The target was a thioredoxin from a Chloroflexota bacterium.

Target sequence: MAEVEYITKNDFETKVLGSELPVLVDFTAAWCGPCKMVSPLVEELAGDWEGKARVYKMDVDSNPNLPVQYGVMGIPALLLFVKGAVAARVAGFKPKKQLLKTFESHL

Starting nanobody, numbered sequentially along the chain: QVQLQESGGGLVQPGGSLRLSCAASGFTSSIILMRWYRQAPGEEREFVAFIRWDGSETNYADSVKGRFTISRDNGKNTLYLQMNSLKPEDTAVYFCVAGLRDGPFSWGQGTQVTVSS

Predicted complex (target, then binder):
Amino acid sequence: MAEVEYITKNDFETKVLGSELPVLVDFTAAWCGPCKMVSPLVEELAGDWEGKARVYKMDVDSNPNLPVQYGVMGIPALLLFVKGAVAARVAGFKPKKQLLKTFESHL
Amino acid sequence: QVQLQESGGGLVQPGGSLRLSCAASGFTSSIILMRWYRQAPGEEREFVAFIRWDGSETNYADSVKGRFTISRDNGKNTLYLQMNSLKPEDTAVYFCVAGLRDGPFSWGQGTQVTVSS
Repeated sequence: MAEVEYITKNDFETKVLGSELPVLVDFTAAWCGPCKMVSPLVEELAGDWEGKARVYKMDVDSNPNLPVQYGVMGIPALLLFVKGAVAARVAGFKPKKQLLKTFESHL
Repeated sequence: QVQLQESGGGLVQPGGSLRLSCAASGFTSSIILMRWYRQAPGEEREFVAFIRWDGSETNYADSVKGRFTISRDNGKNTLYLQMNSLKPEDTAVYFCVAGLRDGPFSWGQGTQVTVSS
């Protein structure tokens, strides 16, 4: 099980907006209880989607502006970027089956 | 459900001061941190300042450092933003935001600050 890489506002443009693959970003924070339930699911998706999508986390405390620019009004939030635009999103904790249902049609 | 009520906005001349308040109530989970954001007309919302609820850390946007001070009153569950040396570019709707341990961020409805000569 591979840990999901954290990114910052400084590498977002190249790693997310400039990606040739779809990119899932997990907006999270260490103090957030529901985020702890989402993290293992995001790790599973990273493994499942190897070669099909990239998966990153972003800490909203260290990066306070960028999540709000994309309409992230609370955490946890999962946003799928395709060709530099948000293609789908999930707010709050959802089980893996629902995450797959929401995101896989965009991969 | 957490409710956030901002107050203290208004019209002020450049160089003036205002103190914003945000009263928080209705907690079902512990507040971990609180923030101020602002949004000028036609602009994106922008981070202003943050405080951890235990008071251990504060942080400010570069554009407001040295002019704005975030604080809290533990007994009143109230967040404050002291705004000094106000400039026209500080004109915006200011939003209070609470981060809860077991819930989503909660946002207030905002209070208008207008800095105009």

All the structures and the effects of each mutation were inferred by computation, and none was measured.

## Arg101→Ser

After Arg101→Ser, in the binder's CDR3 loop, the nanobody was predicted to hold on to the target about as tightly as the parent, our starting sequence, did. We had traded a long, positive side chain for a short, neutral one. Neither version settled into a reliable position on the target, so we had no contacts to compare, and the parent stayed.

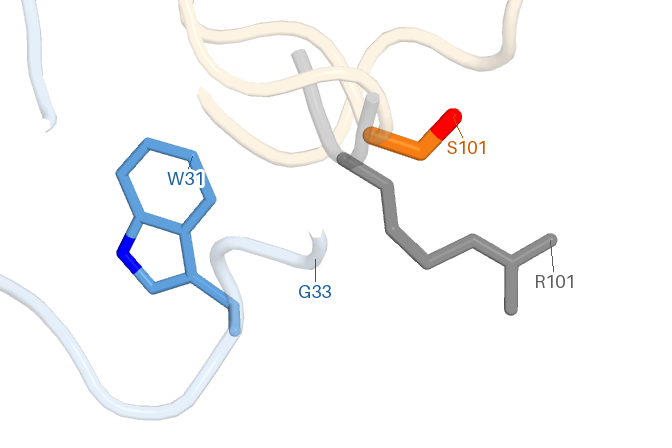
Arg101→Ser is shown with target Trp31 and Gly33, with the old side chain gray, the new one orange and the target's residues blue. These views use one predicted model apiece and draw its polar contacts as dashes; some don't hold up in repeat predictions, and the text doesn't count them.

## Phe105→Ser

For Phe105→Ser, further along CDR3, the prediction was a loss of affinity. The placement was again uncertain before and after. Serine offers almost none of phenylalanine's nonpolar surface, so we could suspect that the ring was useful, though we could not yet say what it touched. We kept the parent.

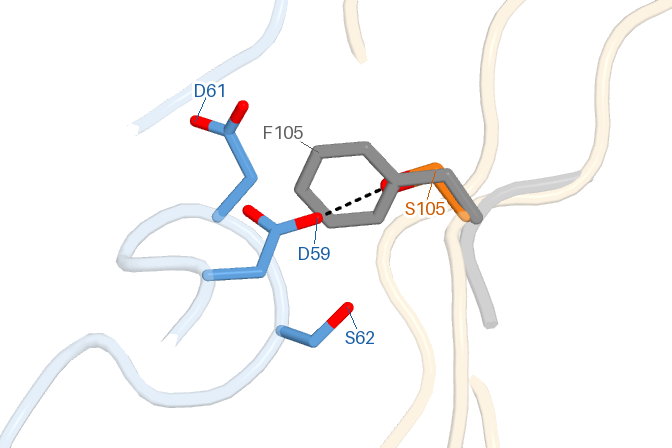
Phe105→Ser is shown with target Asp59, Asp61 and Ser62, with the old binder laid onto the new pose.

## Ile32→Phe

Once Ile32→Phe was made in the binder's CDR1, the mutant was expected to bind the target more loosely. A branched aliphatic side chain had become a larger, flat ring. With no trustworthy complex for either sequence, contacts could not explain the drop, but extra hydrophobic bulk had bought nothing here. Isoleucine stayed.

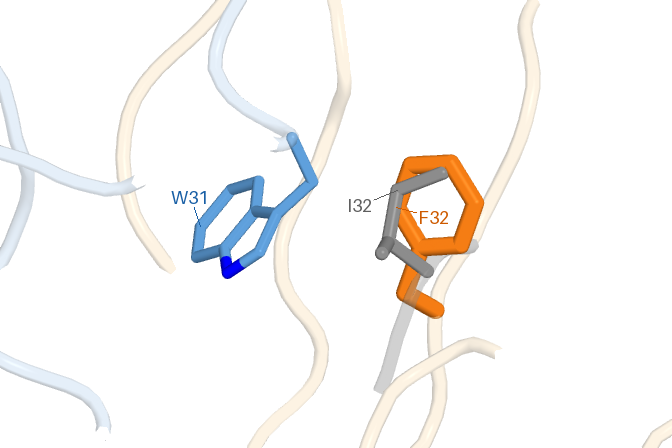
Ile32→Phe is shown with target Trp31.

## Ile32→Tyr

With Ile32→Tyr in place, predicted binding fell. Tyrosine's hydroxyl can make hydrogen bonds that phenylalanine cannot, yet this mutant also failed to dock convincingly. Two aromatic residues had now done worse than isoleucine, which suggested that their shared size or shape was the trouble. The parent was unchanged.

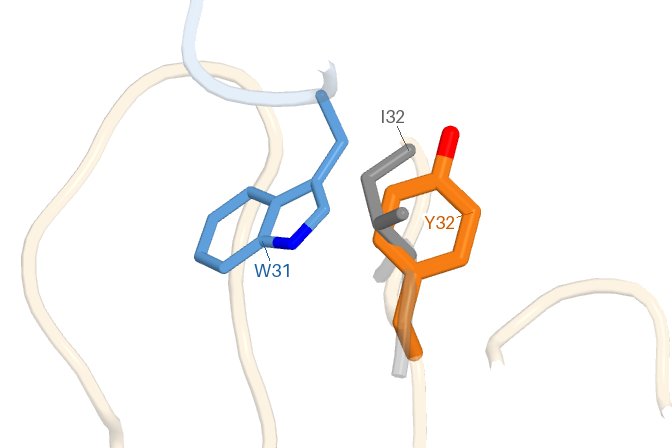
Ile32→Tyr is shown with target Trp31.

## Arg101→Asp

Arg101→Asp probably impaired binding, according to the prediction. This mutation reversed a charge in CDR3, and the binder's position remained unresolved. Since serine had been tolerated here, losing the positive charge was unlikely to be the whole story. Adding a negative one was the likelier cause, and we retained arginine.

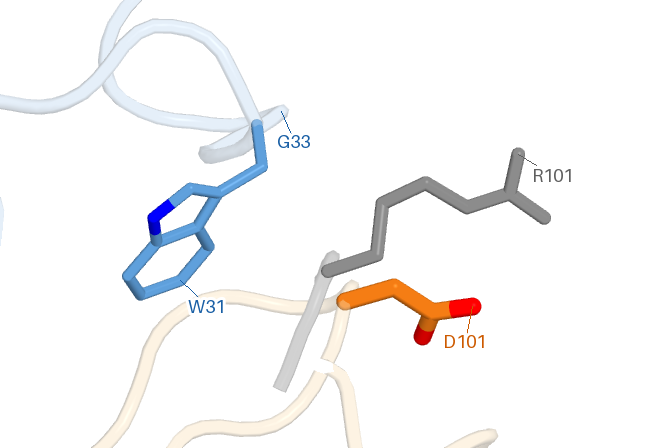
Arg101→Asp is shown with target Trp31 and Gly33.

## Leu100→Val

The Leu100→Val mutation in CDR3 reduced the computed affinity for the target. Valine is shorter than leucine and branches closer to the backbone, so it may have changed the shapes available to the loop. That remained a guess, because neither complex was well defined. Leucine stayed.

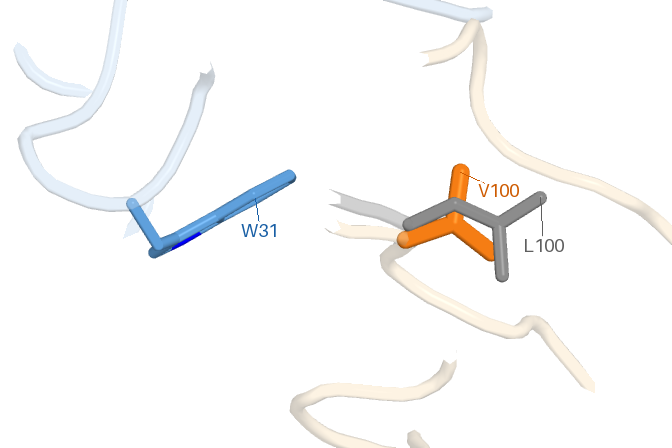
Leu100→Val is shown with target Trp31.

## Ile32→Ala

After Ile32→Ala, the binder was predicted to grip the target more tightly than the parent did. For the first time we had a credible complex, and in it the binder's Ala32 rested against the target's Trp31, the tryptophan just ahead of thioredoxin's active-site cysteines.

Read alongside the two aromatic mutants, this suggested that space was tight. A lone methyl group could touch the indole ring while perhaps letting the rest of the binder come close. This mutant became the parent.

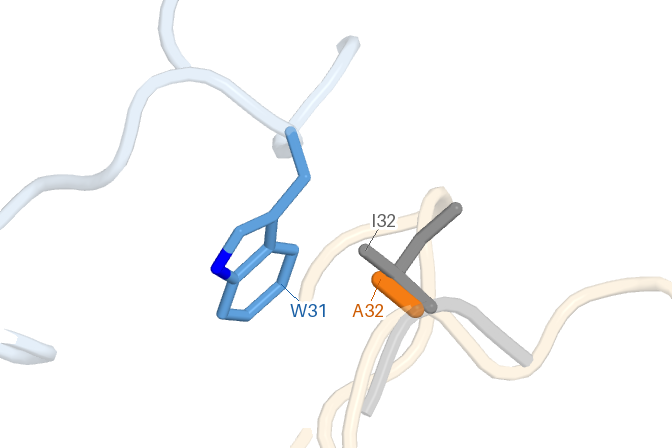
Ile32→Ala is shown with target Trp31.

## Arg101→Ser with Ala32

For Arg101→Ser on the new parent, the prediction was essentially no change in affinity. Both arginine and serine made a backbone-to-backbone hydrogen bond with the target's Gly33. Such a bond needs no particular side chain, which could explain the tolerance, although the earlier aspartate warned against assuming that anything would do.

Elsewhere, binder Tyr37 picked up packing with target Pro64, and binder Glu44 a hydrogen bond to target Gln69, while binder Trp107 lost its packing with target Met73. We kept Arg101.

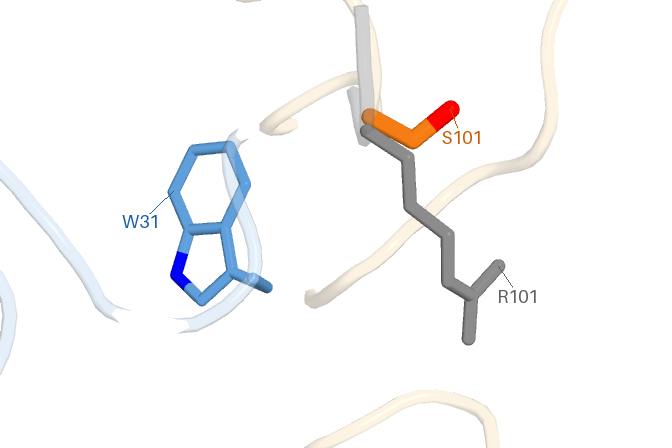
Arg101→Ser is shown with target Trp31.

## Gly99→Tyr

Once Gly99→Tyr was introduced in CDR3, the mutant was expected to bind about as before. Glycine had only grazed the target's Trp31, whereas tyrosine lay against both Trp31 and Val60. The binder's Arg35, in CDR1, also rearranged: it gave up a salt bridge with target Asp61, hydrogen-bonded to the backbone of Val60 and Asp61, and leaned on Pro64.

The gains and the loss may have cancelled. A fuller-looking interface was not enough, and the parent kept its glycine.

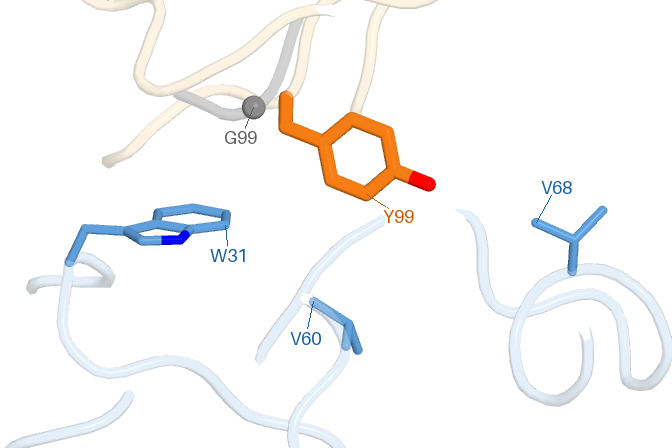
Gly99→Tyr is shown with target Trp31, Val60 and Val68.

## Pro104→Arg

With Pro104→Arg in CDR3, predicted binding rose sharply. Proline had brushed the target's Met73, Gly74 and Ile75, and arginine merely brushed Met73 and Gly74. The one new contact elsewhere was binder Tyr37 against target Pro64, which we had already seen in a neutral mutant.

So the contacts did not explain a gain this large. Proline restricts the backbone, and removing it may have let the neighboring residues sit better along the target, but we could not separate that from an effect of arginine itself. We carried Arg104 forward in the new parent.

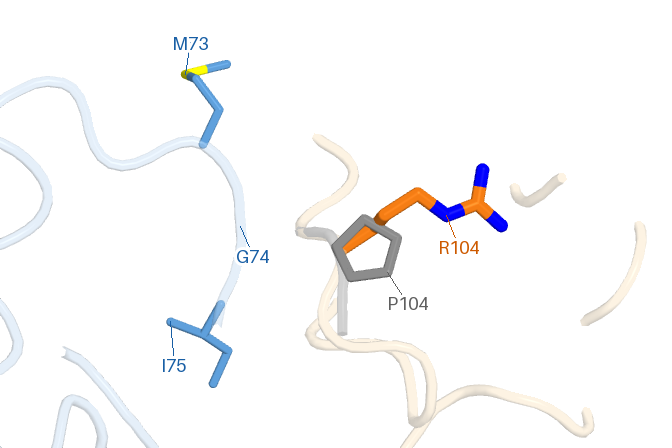
Pro104→Arg is shown with target Met73, Gly74 and Ile75.

## Gly103→Val

Gly103→Val, right next door, probably impaired binding severely, judging by the prediction. In the parent, the binder's Gly103 made a main-chain hydrogen bond with the main chain of target Ile75. With valine there, the complex no longer had a dependable arrangement.

Glycine allows close approach and backbone angles that a branched residue resists, and either could have mattered for this pairing. A residue without a side chain could evidently still be essential, and we kept it.

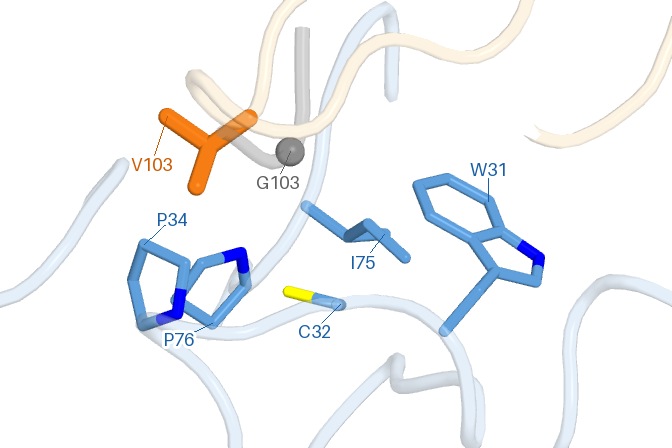
Gly103→Val is shown with target Trp31, Cys32, Pro34, Ile75 and Pro76.

## Gly99→Tyr with Arg104

The Gly99→Tyr mutation, made now on the Arg104 parent, enhanced the predicted affinity. Glycine's glancing touch on target Trp31 became real packing by the tyrosine ring, while binder Phe105 lost its own contact with that tryptophan. Binder Arg35 again exchanged its salt bridge with target Asp61 for hydrogen bonds to the backbone of Val60 and Asp61, and this time it packed against Asp61 too.

The same mutation had been neutral with Pro104, so its value depended on the rest of the loop. Perhaps the altered CDR3 presented the ring better. This mutant became the parent.

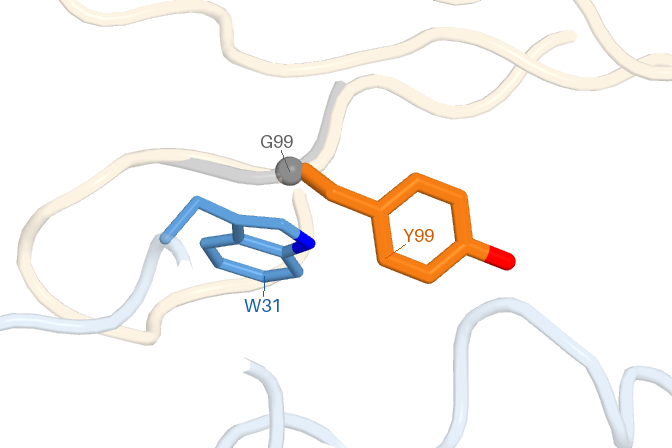
Gly99→Tyr is shown with target Trp31.

## Ala32→Leu

After Ala32→Leu, the binder was predicted to hold the target far more loosely than the parent did. Leucine still packed against target Trp31, but binder Arg101 lost its backbone hydrogen bond to target Gly33. Binder Arg35 went from packing on target Asp61 back to a salt bridge, and binder Glu44 came to rest on target Gln69.

The larger side chain seemed to have nudged the binder out of its seat, which fitted everything we had seen at position 32. Alanine stayed.

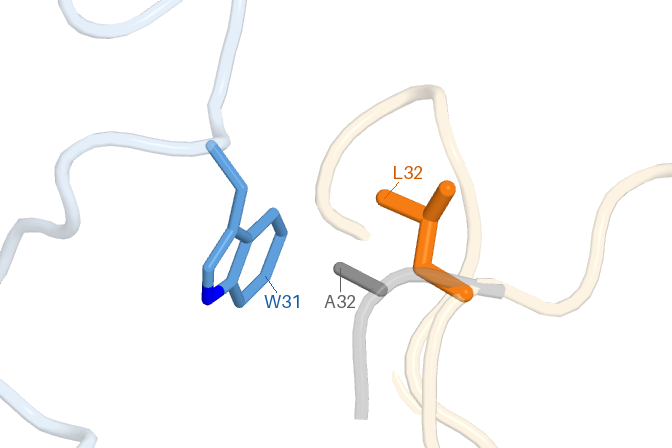
Ala32→Leu is shown with target Trp31.

## Arg35→Glu

For Arg35→Glu, the prediction was a large loss of affinity. The binder's arginine had hydrogen-bonded to the backbone of target Val60 and Asp61 and packed against Asp61 and Pro64. The glutamate mutant found no convincing placement.

Glutamate cannot donate hydrogen bonds as arginine does, and it would bring a negative charge toward the acidic Asp61. Both effects plausibly contributed, and we kept Arg35.

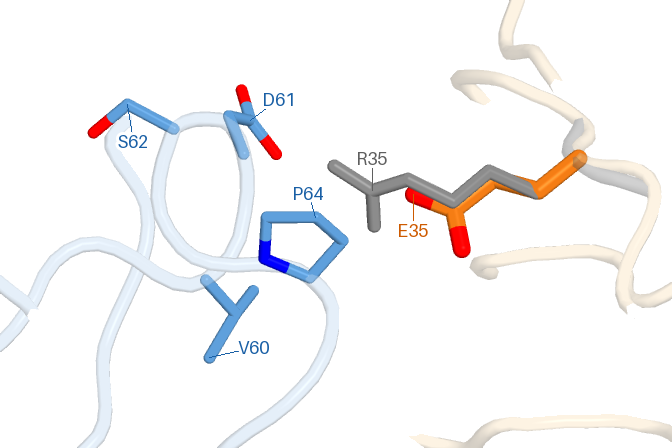
Arg35→Glu is shown with target Val60, Asp61, Ser62 and Pro64, with the mutant laid onto the parent's pose.

## Leu100→Phe

Once Leu100→Phe was made, the mutant was expected to bind the target much as before. Leucine had only skimmed the target's Trp31, and phenylalanine did the same. This position seemed to lie at the rim of the interface, where a larger ring fitted but found nothing more to grip. The earlier loss with valine suggested that it was not wholly indifferent. We left the parent alone.

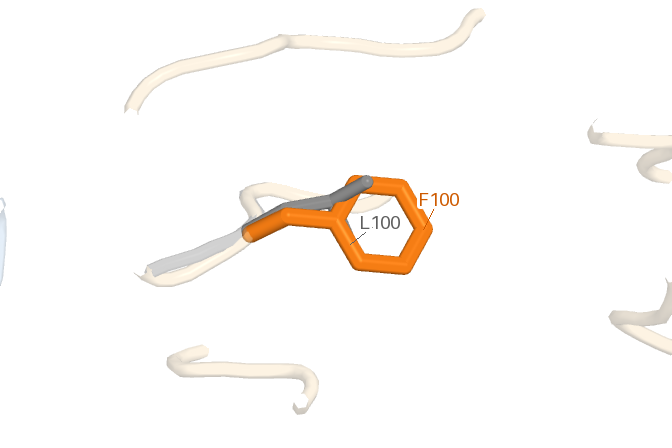
Leu100→Phe is shown, with no target residue close enough to be drawn.

## Tyr99→Phe

With Tyr99→Phe in place, predicted binding fell. Both rings packed against target Trp31, and they differed only by a hydroxyl. Without it, binder Arg35 lost its packing on target Asp61 and returned to the salt bridge, while binder Glu44 gained contact with target Gln69.

We saw no hydrogen bond from that hydroxyl to the target, so it may have acted indirectly, by helping to position Arg35. Once more, regaining a salt bridge had not meant a better design. Tyrosine stayed.

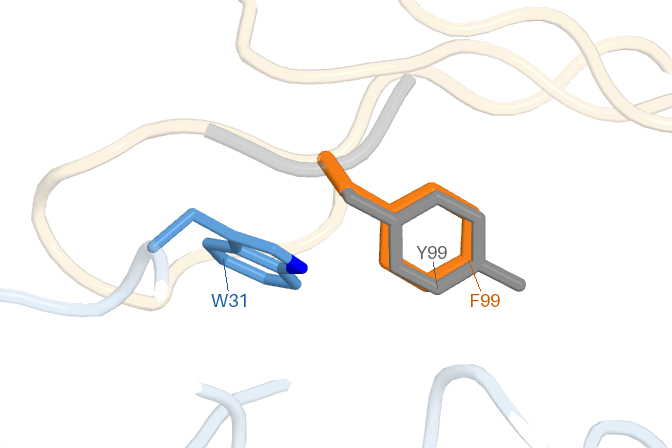
Tyr99→Phe is shown with target Trp31.

## Phe105→Leu

Phe105→Leu probably weakened binding a great deal, by the computed result. The binder's phenylalanine had spread across target Val72, Met73, Gly74 and Ile75, and its backbone had hydrogen-bonded to that of Met73. Leucine retained only the packing with Met73.

Being hydrophobic was apparently not sufficient. This stretch seemed to need a broad, flat ring, in keeping with the earlier loss on changing to serine. We kept phenylalanine.

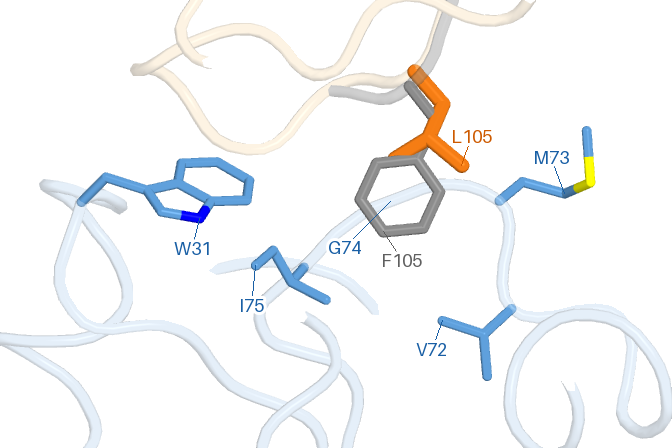
Phe105→Leu is shown with target Trp31, Val72, Met73, Gly74 and Ile75.

## Ala32→Ile

The Ala32→Ile mutation, which restored the starting residue, reduced the predicted affinity. Isoleucine packed against target Trp31 as alanine had, but binder Arg35 lost its packing with target Asp61. The penalty was smaller than with leucine, yet it pointed the same way: even with the improved CDR3, extra bulk here seemed to disturb the fit nearby. The parent stayed.

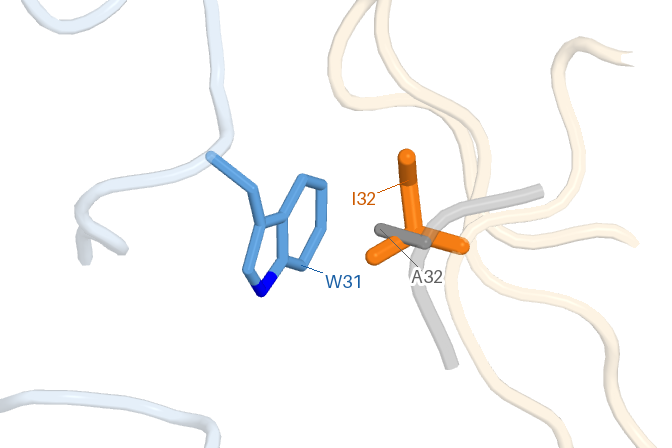
Ala32→Ile is shown with target Trp31.

## What this target asked for

The best design carried Ile32→Ala, Gly99→Tyr and Pro104→Arg. It had a confidently modelled interface and was predicted to bind far better than the starting nanobody.

Final sequence: QVQLQESGGGLVQPGGSLRLSCAASGFTSSIALMRWYRQAPGEEREFVAFIRWDGSETNYADSVKGRFTISRDNGKNTLYLQMNSLKPEDTAVYFCVAYLRDGRFSWGQGTQVTVSS

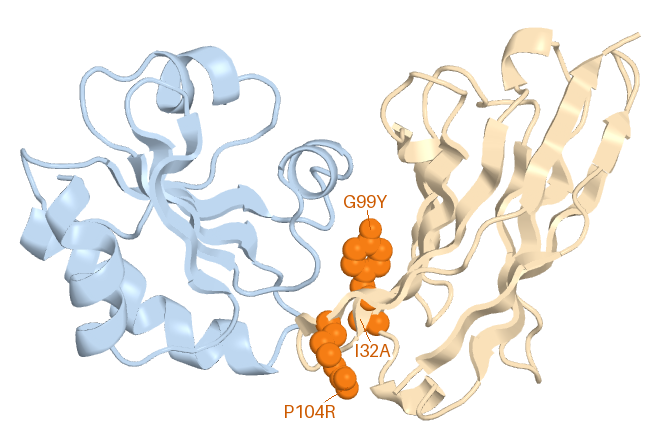
The whole final complex is shown with the target pale blue, the binder pale orange and the side chains that differ from the start as orange spheres.

Around the target's Trp31, the predictions favored a snug cluster of binder Ala32, Leu33 and Tyr99. Position 32 did best when small, and position 99 did better with tyrosine than with glycine or phenylalanine once Arg104 was present.

Along the target's Val72 to Ile75, they favored backbone pairing under an aromatic cover: glycine at binder position 103, phenylalanine at 105, and arginine over proline at 104. Binder residue 101 added a backbone bond to target Gly33, with either arginine or serine.

At the target's Val60 and Asp61, they favored binder Arg35 donating hydrogen bonds to the backbone, while binder Arg52 in CDR2 supplied a salt bridge to Asp61. The binder's framework residues Tyr37, Arg45, Phe47 and Trp107 between them covered target Pro64, Asn65, Val68 and Met73. These four, like Leu33 and Arg52, were never mutated, so their importance rested on the modelled contacts alone.

The predictions argued against bulk at binder positions 32 and 103, smaller side chains at 105 and, on thinner evidence, valine at 100 and an acid at 101. They argued strongly against an acid at 35. What they favored overall was a binder that could sit close, with a ring on the target's tryptophan, another on its Val72 to Ile75 stretch, and positive side chains facing Asp61.